An arginine projects from a helix of bacterial arsenate reductase, the target here, beside a low, nonpolar patch of leucine, alanine and glycine. The binder is a nanobody, and both chains are numbered sequentially, without an antibody numbering scheme. Every structure and outcome below is a computed prediction, untested by experiment.

Target sequence: MKRYLLWHNPRCSKSREALALLAGRGIEAEIVDYLGQPPSPARLRELLRKLGGDPRALVRFKEDEAKALGLKPDDERSPAGWADLLAEHPRLIERPVLEHGDRAVIGRPPEKLLELL

Starting nanobody: EVQLVESGGGLVQPGGSLRLSCAASGFTISEYLMAWYRQAPGKGRELVAGIFTDGGTFYADSVKGRFTISRDNAKNTLYLQMNSLRPEDTAVYYCAAIRIGRRPGGLTPTYWGQGTLVTVSS

Predicted starting complex, target first:
């Protein structure tokens, strides 16, 4: 049985809206509390594989923490390198993210999550 | 048993106002993400507004500035104040309560009311 997993920050308005959008479509999502229980590098590599495309889409480069680390949007490190960095700095993980089966979508805007339905 | 009962719907002219209420029983609304949805004939159910456990609110773009979600925790009741109503706001409005599960394997079930009809027409 494939679950819907929502990477959720309760302080983020778009992440809050995502919960309500999924509920409106009859989806019961399991919450990934990635700030309270930081994911492993292996878990993030799995997420990046499901997202596909440019792993930098999962990185919040505009955060003060990213600027303090000197992160640049043109950094072309591997998906594994990004997974290691995001595991160490979970506040840099973009949210919301919906996972289902072998696919994932970043909900920016939150309505994009409905593509997995 | 969890129960949500909407009221306050009716017929109103364009530009008018209505206040919807959603009385909750069997749970404490401040512990849930509470939201209003609407469904027009032939359309899917659309998120209108929500209020999170900490009191933070969010709105669909189509209703921002016209609708206000609120709650009265002492009465265990959710509200939707609808101002400047338009014919496109015509729909059945539903109240929902979403439990926010944060534990591994935890579910986030959603409980629904039966709906209240709002018709905006000349």

That arginine is Arg16. At the start it forms a salt bridge with the binder's Asp54 and lies against Phe52 and Phe58, all in CDR2. The binder's Leu33, Tyr37, Leu47, Ile98, Thr110 and Trp112 cover the helix from Leu19 to Gly24, while CDR3 hydrogen bonds to target Ala29 and Glu30. Each round alters the best design so far, called the incumbent, and is judged against it.

Q: Is the L33V/F52W variant predicted to bind less well than the starting design?

A: Yes, far less well. Binder Leu33, in CDR1, rests on target Leu19 and Ala20, and binder Phe52 on target Pro10 and Arg16. With one shortened and the other enlarged, the nanobody cannot be placed reliably. Lost contact or crowding could be responsible, but the two changes cannot be judged separately.

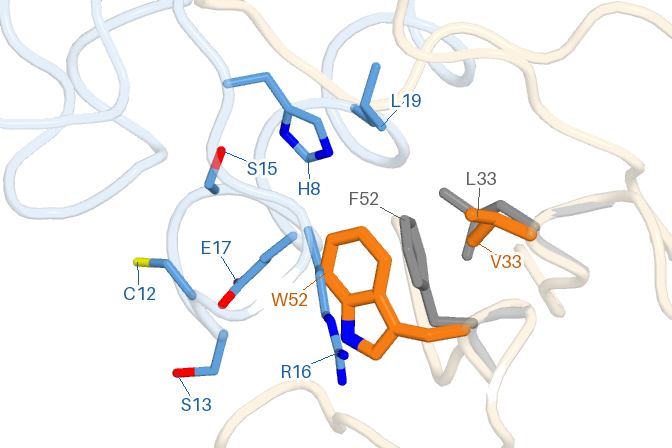
L33V/F52W overlaid on the starting pose, with old side chains gray, new ones orange, and target residues including His8, Arg16 and Leu19 blue. Dashes in these pictures mark polar contacts in a single prediction; the discussion ignores those that don't recur across predictions.

Q: Could L33E boost the binder's predicted affinity?

A: No, binding likely stays about level, and the starting design remains. Glutamate only grazes target Leu19 and Ala20, where leucine sat snugly. Elsewhere, binder Gly105 and Gly106 gain backbone hydrogen bonds with target Ile31, binder Phe52 trades target Pro10 for Ser13, and binder Phe58 leaves target Arg16. The gains may offset the losses.

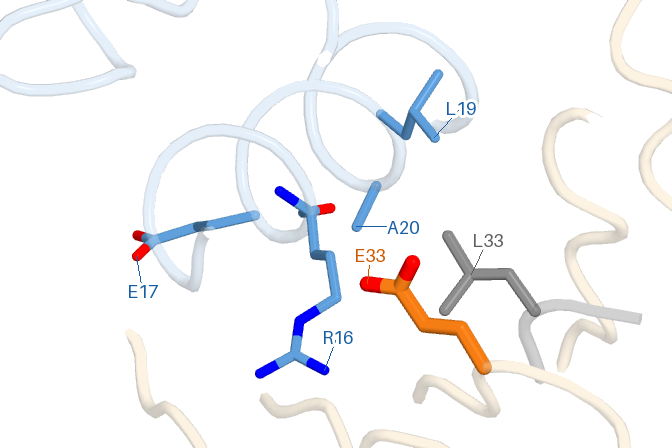
L33E beside target Arg16, Glu17, Leu19 and Ala20.

Q: Does L33R leave predicted binding unchanged?

A: No, it falls sharply, and no dependable complex emerges. Since glutamate is tolerated here, charge alone is an unlikely cause. Arginine may be too long for leucine's place over target Leu19 and Ala20, or be repelled by target Arg16.

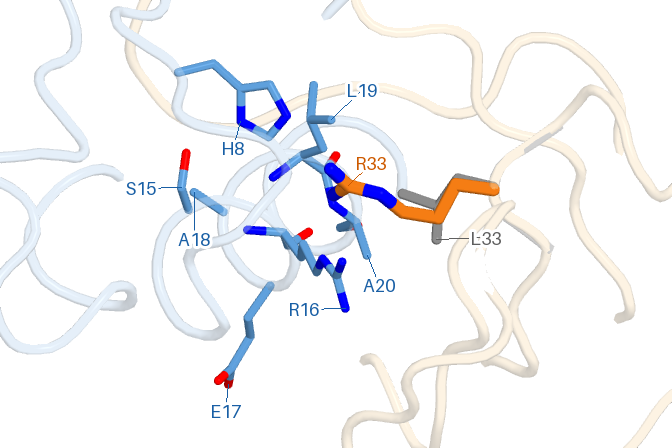
L33R overlaid on the starting pose, near target Arg16, Leu19 and Ala20.

Q: Is the G56Y variant expected to bind less well than the incumbent?

A: Yes, much less well. Gly56, in the binder's CDR2, just brushes target Arg16, and with tyrosine there the binding mode becomes uncertain. The loop may need glycine's small size or its unusual backbone angles.

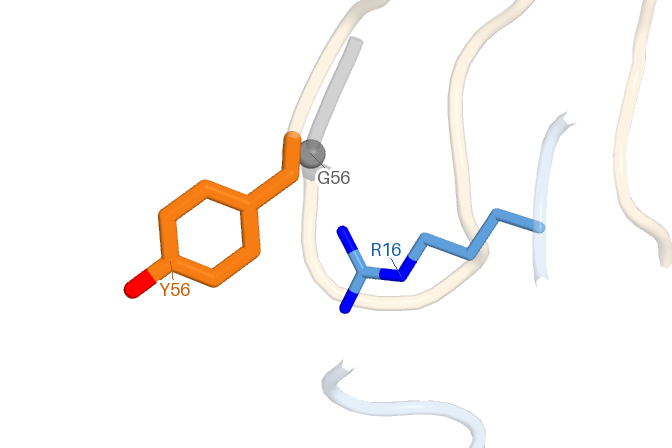
G56Y overlaid on the starting pose, next to target Arg16.

Q: Could G101V/R102F strengthen binding in the prediction?

A: Yes, it likely does, and this variant becomes the incumbent. Neither of the old CDR3 residues holds a lasting contact. Now Phe102 lies against target His8, Pro10 and Ile31, while Val101 only skims that isoleucine. Binder Leu107 also gains contact with target Glu30, and binder Thr108 pairs its backbone with that of target Ala29. An aromatic ring suits a patch of rings and hydrocarbon, though valine could also contribute by shaping the loop.

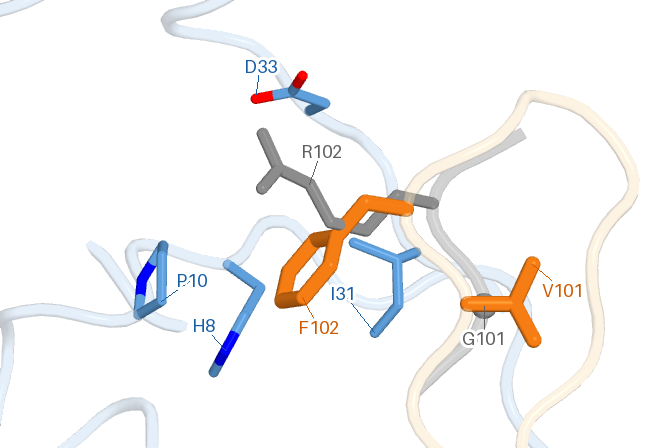
G101V/R102F with target His8, Pro10, Ile31 and Asp33.

Q: Does F52Y leave modelled binding where it is?

A: No, it drops steeply. In this incumbent, binder Phe52 leans on target Arg16, and the tyrosine variant finds no trustworthy placement. Only a hydroxyl is added, and the contacts do not explain so large a loss.

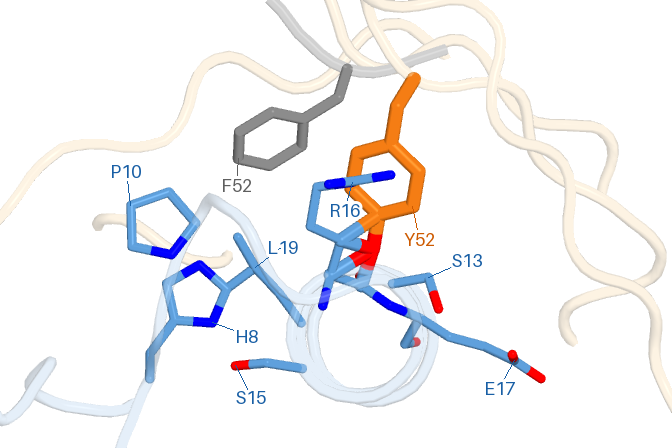
F52Y among target His8, Pro10, Ser13 and Arg16.

Q: Does the G105Y variant bind less well than the incumbent, as computed?

A: Yes, by a wide margin. The backbone of binder Gly105 hydrogen bonds to target Arg3 and Glu30, whereas the variant has no well-defined position on the target. A bulky ring plausibly prevents the loop's close approach.

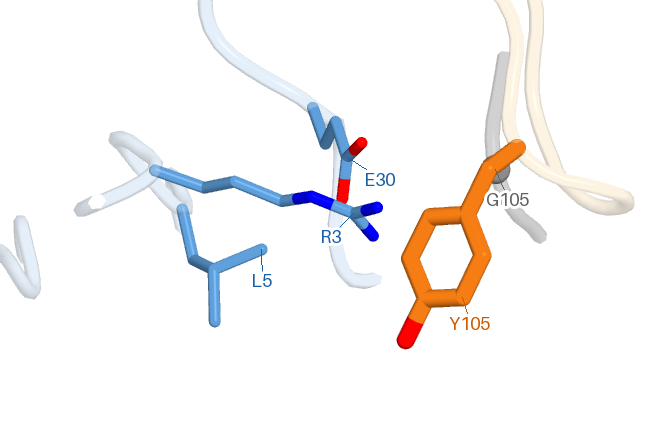
G105Y near target Arg3, Leu5 and Glu30.

Q: Could G106E/L107W raise the expected affinity?

A: No, it likely reduces it. Binder Leu107 contacts target Arg3 and Glu30, but tryptophan sits on target Glu28 instead, and binder Glu106 stays as peripheral as the glycine it replaces. Other CDR3 contacts shift: Ile98 trades target Ala23 for Leu19, Ile100 gains target His8 and Arg16, and Phe102 loses target Pro10. Binder Phe58 also slips off target Ala20. The new arrangement seems a poorer fit, though neither change can be singled out.

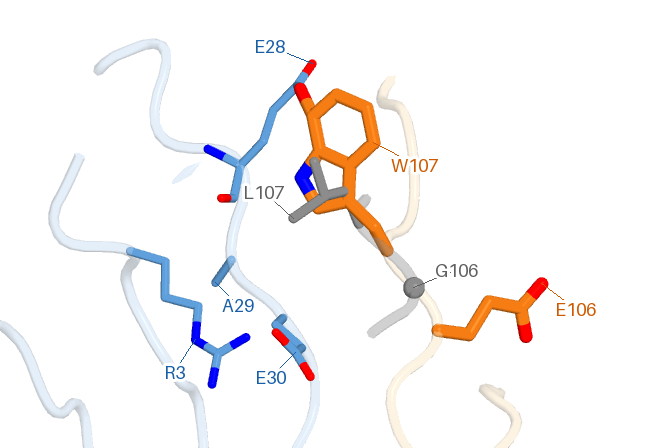
G106E/L107W with target Arg3, Glu28, Ala29 and Glu30.

Q: Does I98L/I100W leave predicted binding unchanged?

A: No, it goes down a long way. Binder Ile98 covers target Ala20 and Ala23, and binder Ile100 meets target Leu19. The variant yields no convincing complex. Both replacements are hydrophobic, which suggests a problem of shape or size against the helix, at either position or both.

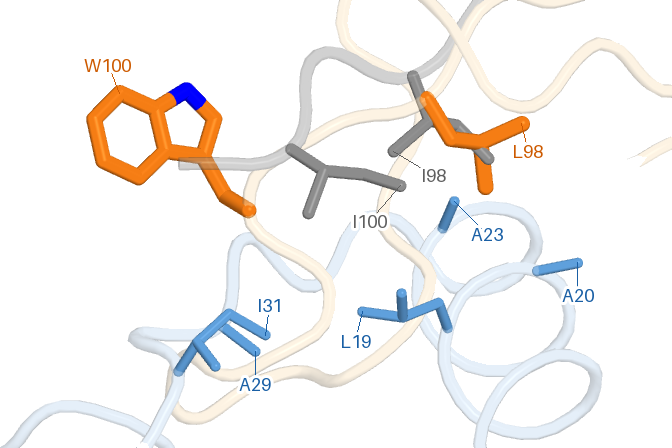
I98L/I100W overlaid on the incumbent's pose, by target Leu19, Ala20, Ala23 and Ile31.

Q: Is the G56F variant predicted to bind less well than the incumbent?

A: Yes, far less well. Binder Gly56 again has only a glancing contact with target Arg16, and phenylalanine leaves the pose as doubtful as tyrosine does. That points away from the hydroxyl and toward the ring's bulk or the loss of glycine's flexibility.

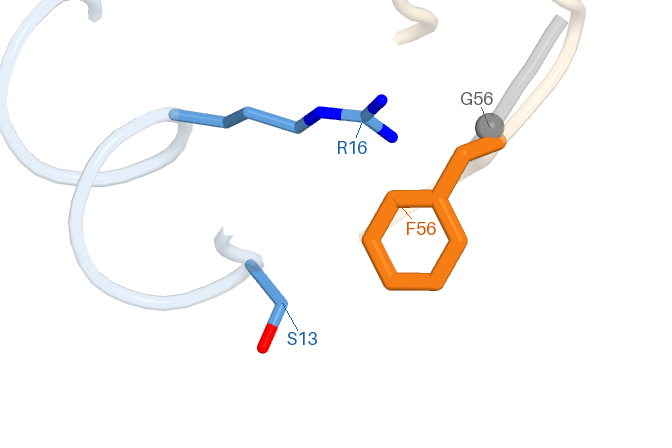
G56F overlaid on the incumbent's pose, near target Ser13 and Arg16.

Q: Could D54V/T108L boost computed affinity?

A: No, it likely weakens binding severely, and the nanobody has no reliable placement. Binder Asp54 pairs with the charge of target Arg16. Binder Thr108 touches target Ile31 and hydrogen bonds to the target's Ala29 backbone through both its own backbone and its hydroxyl. Nonpolar side chains can supply neither the salt bridge nor the hydroxyl bond, and either loss could matter.

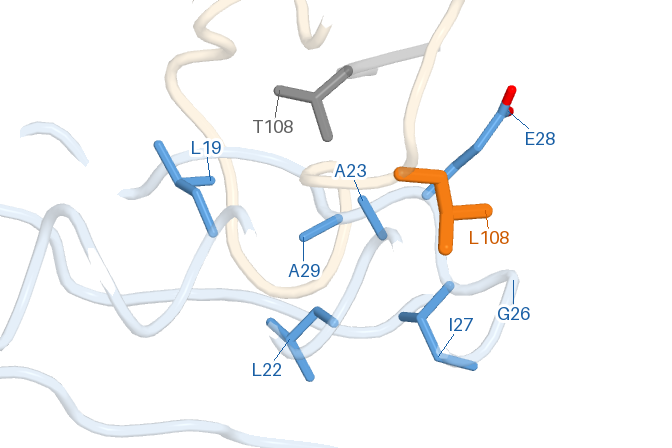
T108L overlaid on the incumbent's pose, near target Leu19, Leu22, Ala23 and Ala29.

Q: Does P109K leave expected binding unchanged?

A: No, it rises greatly, and the change is carried forward. Like the proline before it, binder Lys109 makes only slight contact with target Glu28 in this structure, so the contacts do not account for the gain. Attraction between opposite charges may help, as may freeing the CDR3 backbone from proline's ring.

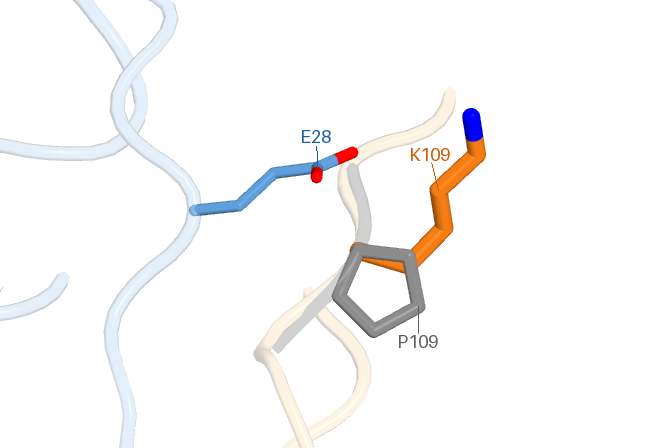
P109K beside target Glu28.

Q: Does the F58A variant bind less well than the incumbent in the prediction?

A: Yes, less well. The binder's Phe58 ring spans target Arg16, Glu17 and Ala20, while alanine keeps hold of none of them. Binder Ile98 also loses target Ala20, and binder Thr110 loses target Ala23, suggesting that the ring helps seat the nanobody along the helix.

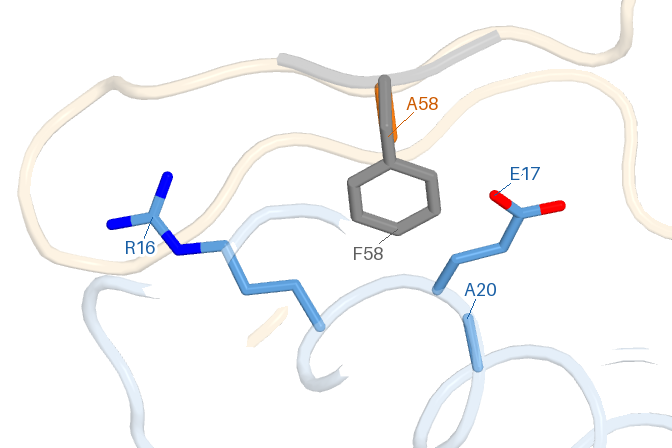
F58A with target Arg16, Glu17 and Ala20.

Q: Could F52Y, made on the present incumbent, boost predicted affinity?

A: Yes, it likely boosts binding, and the change is kept. Binder Tyr52 retains phenylalanine's contacts with target Pro10 and Arg16, and also rests against target His8 and hydrogen bonds to it. The same change fares very badly in the sixth round, where the only sequence difference is proline at binder position 109. Perhaps Lys109 permits a seating in which the hydroxyl finds a partner. A change's value can depend on the rest of the sequence.

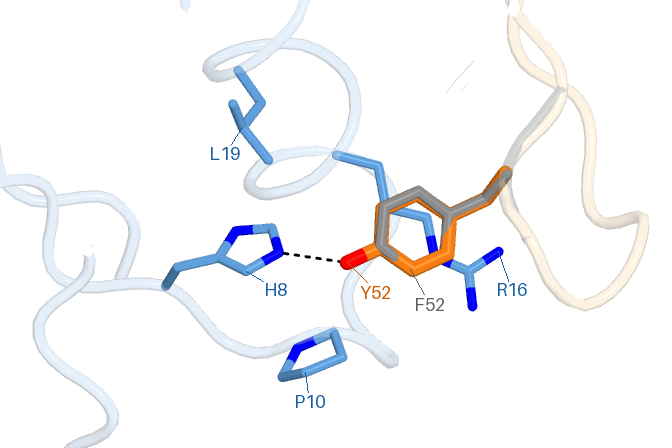
F52Y with target His8, Pro10, Arg16 and Leu19.

Q: Does Y52T leave computed binding as it is?

A: No, it goes down. Threonine still touches target Arg16 but gives up target His8 and Pro10, and binder Asp54 loses its salt bridge. A hydroxyl on a short side chain seems no substitute for one on a ring, which has more reach and may help position the arginine.

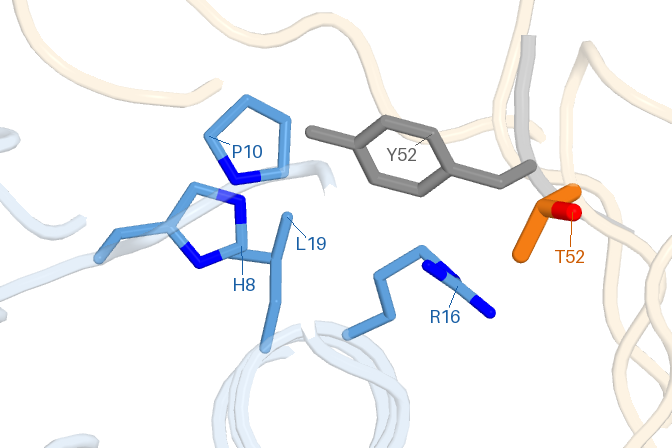
Y52T near target His8, Pro10, Arg16 and Leu19.

Q: Is the G105K variant expected to bind less well than the incumbent?

A: Yes, less well. Lysine forms a salt bridge with target Glu30, and binder Gly106 gains a backbone bond with target Ile31. However, the backbone bonds from binder position 105 to target Arg3 and Glu30 disappear, binder Tyr52 parts from target His8, and binder Ile100 from target Leu19. The new charge pair apparently does not repay those losses.

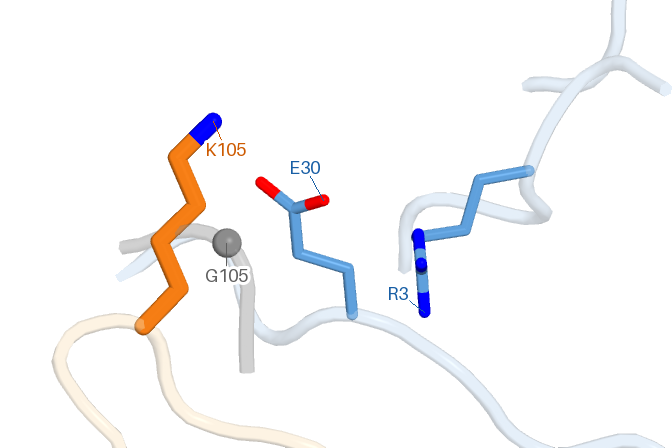
G105K beside target Arg3 and Glu30.

Q: Could F102Y/G106A improve the modelled affinity?

A: No, binding likely stays about level, so the incumbent stands. Binder Tyr102 keeps phenylalanine's contacts with target His8, Ile31 and Asp33, though not Pro10. Binder Ala106, like glycine, only skims target Ala29 to Ile31. Together these modest additions appear to be tolerated.

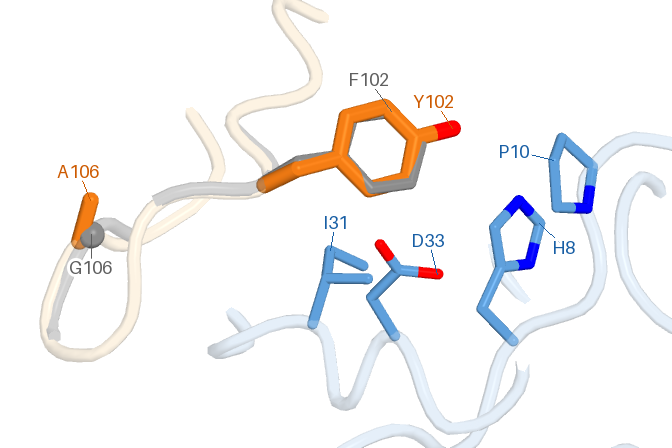
F102Y/G106A with target His8, Pro10, Ile31 and Asp33.

The best design overall carries F52Y/G101V/R102F/P109K and is predicted to bind far better than the start, with a confidently modelled interface.

Final nanobody: EVQLVESGGGLVQPGGSLRLSCAASGFTISEYLMAWYRQAPGKGRELVAGIYTDGGTFYADSVKGRFTISRDNAKNTLYLQMNSLRPEDTAVYYCAAIRIVFRPGGLTKTYWGQGTLVTVSS

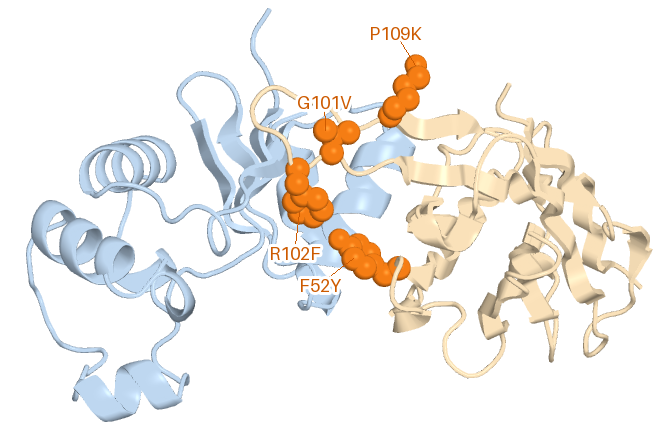
The whole final complex, with the target pale blue, the binder pale orange and the side chains that differ from the start as orange spheres.

The predictions favor a binder that surrounds target Arg16 with aromatic rings at positions 52 and 58 and an aspartate at 54. Tyrosine at 52 adds a hydrogen bond to target His8, but is preferred only with Lys109 present. The nonpolar stretch of the helix is covered by the binder's Leu33, Ile98, Ile100 and Thr110, along with framework Tyr37, Leu47 and Trp112, although no round tests the last four.

In CDR3, the favored designs have an aromatic ring at 102, alongside Val101, to cover target His8 and Ile31. They keep Gly105, Leu107 and Thr108 against the target segment around Ala29 and Glu30, and carry lysine at 109, which forms a salt bridge with target Glu28 in the final structure. The predictions argue against aromatic rings at binder position 56, large side chains at 105, arginine at 33, and small residues at 52 or 58. They also disfavor L33V/F52W, I98L/I100W, G106E/L107W and D54V/T108L, each judged only as a pair.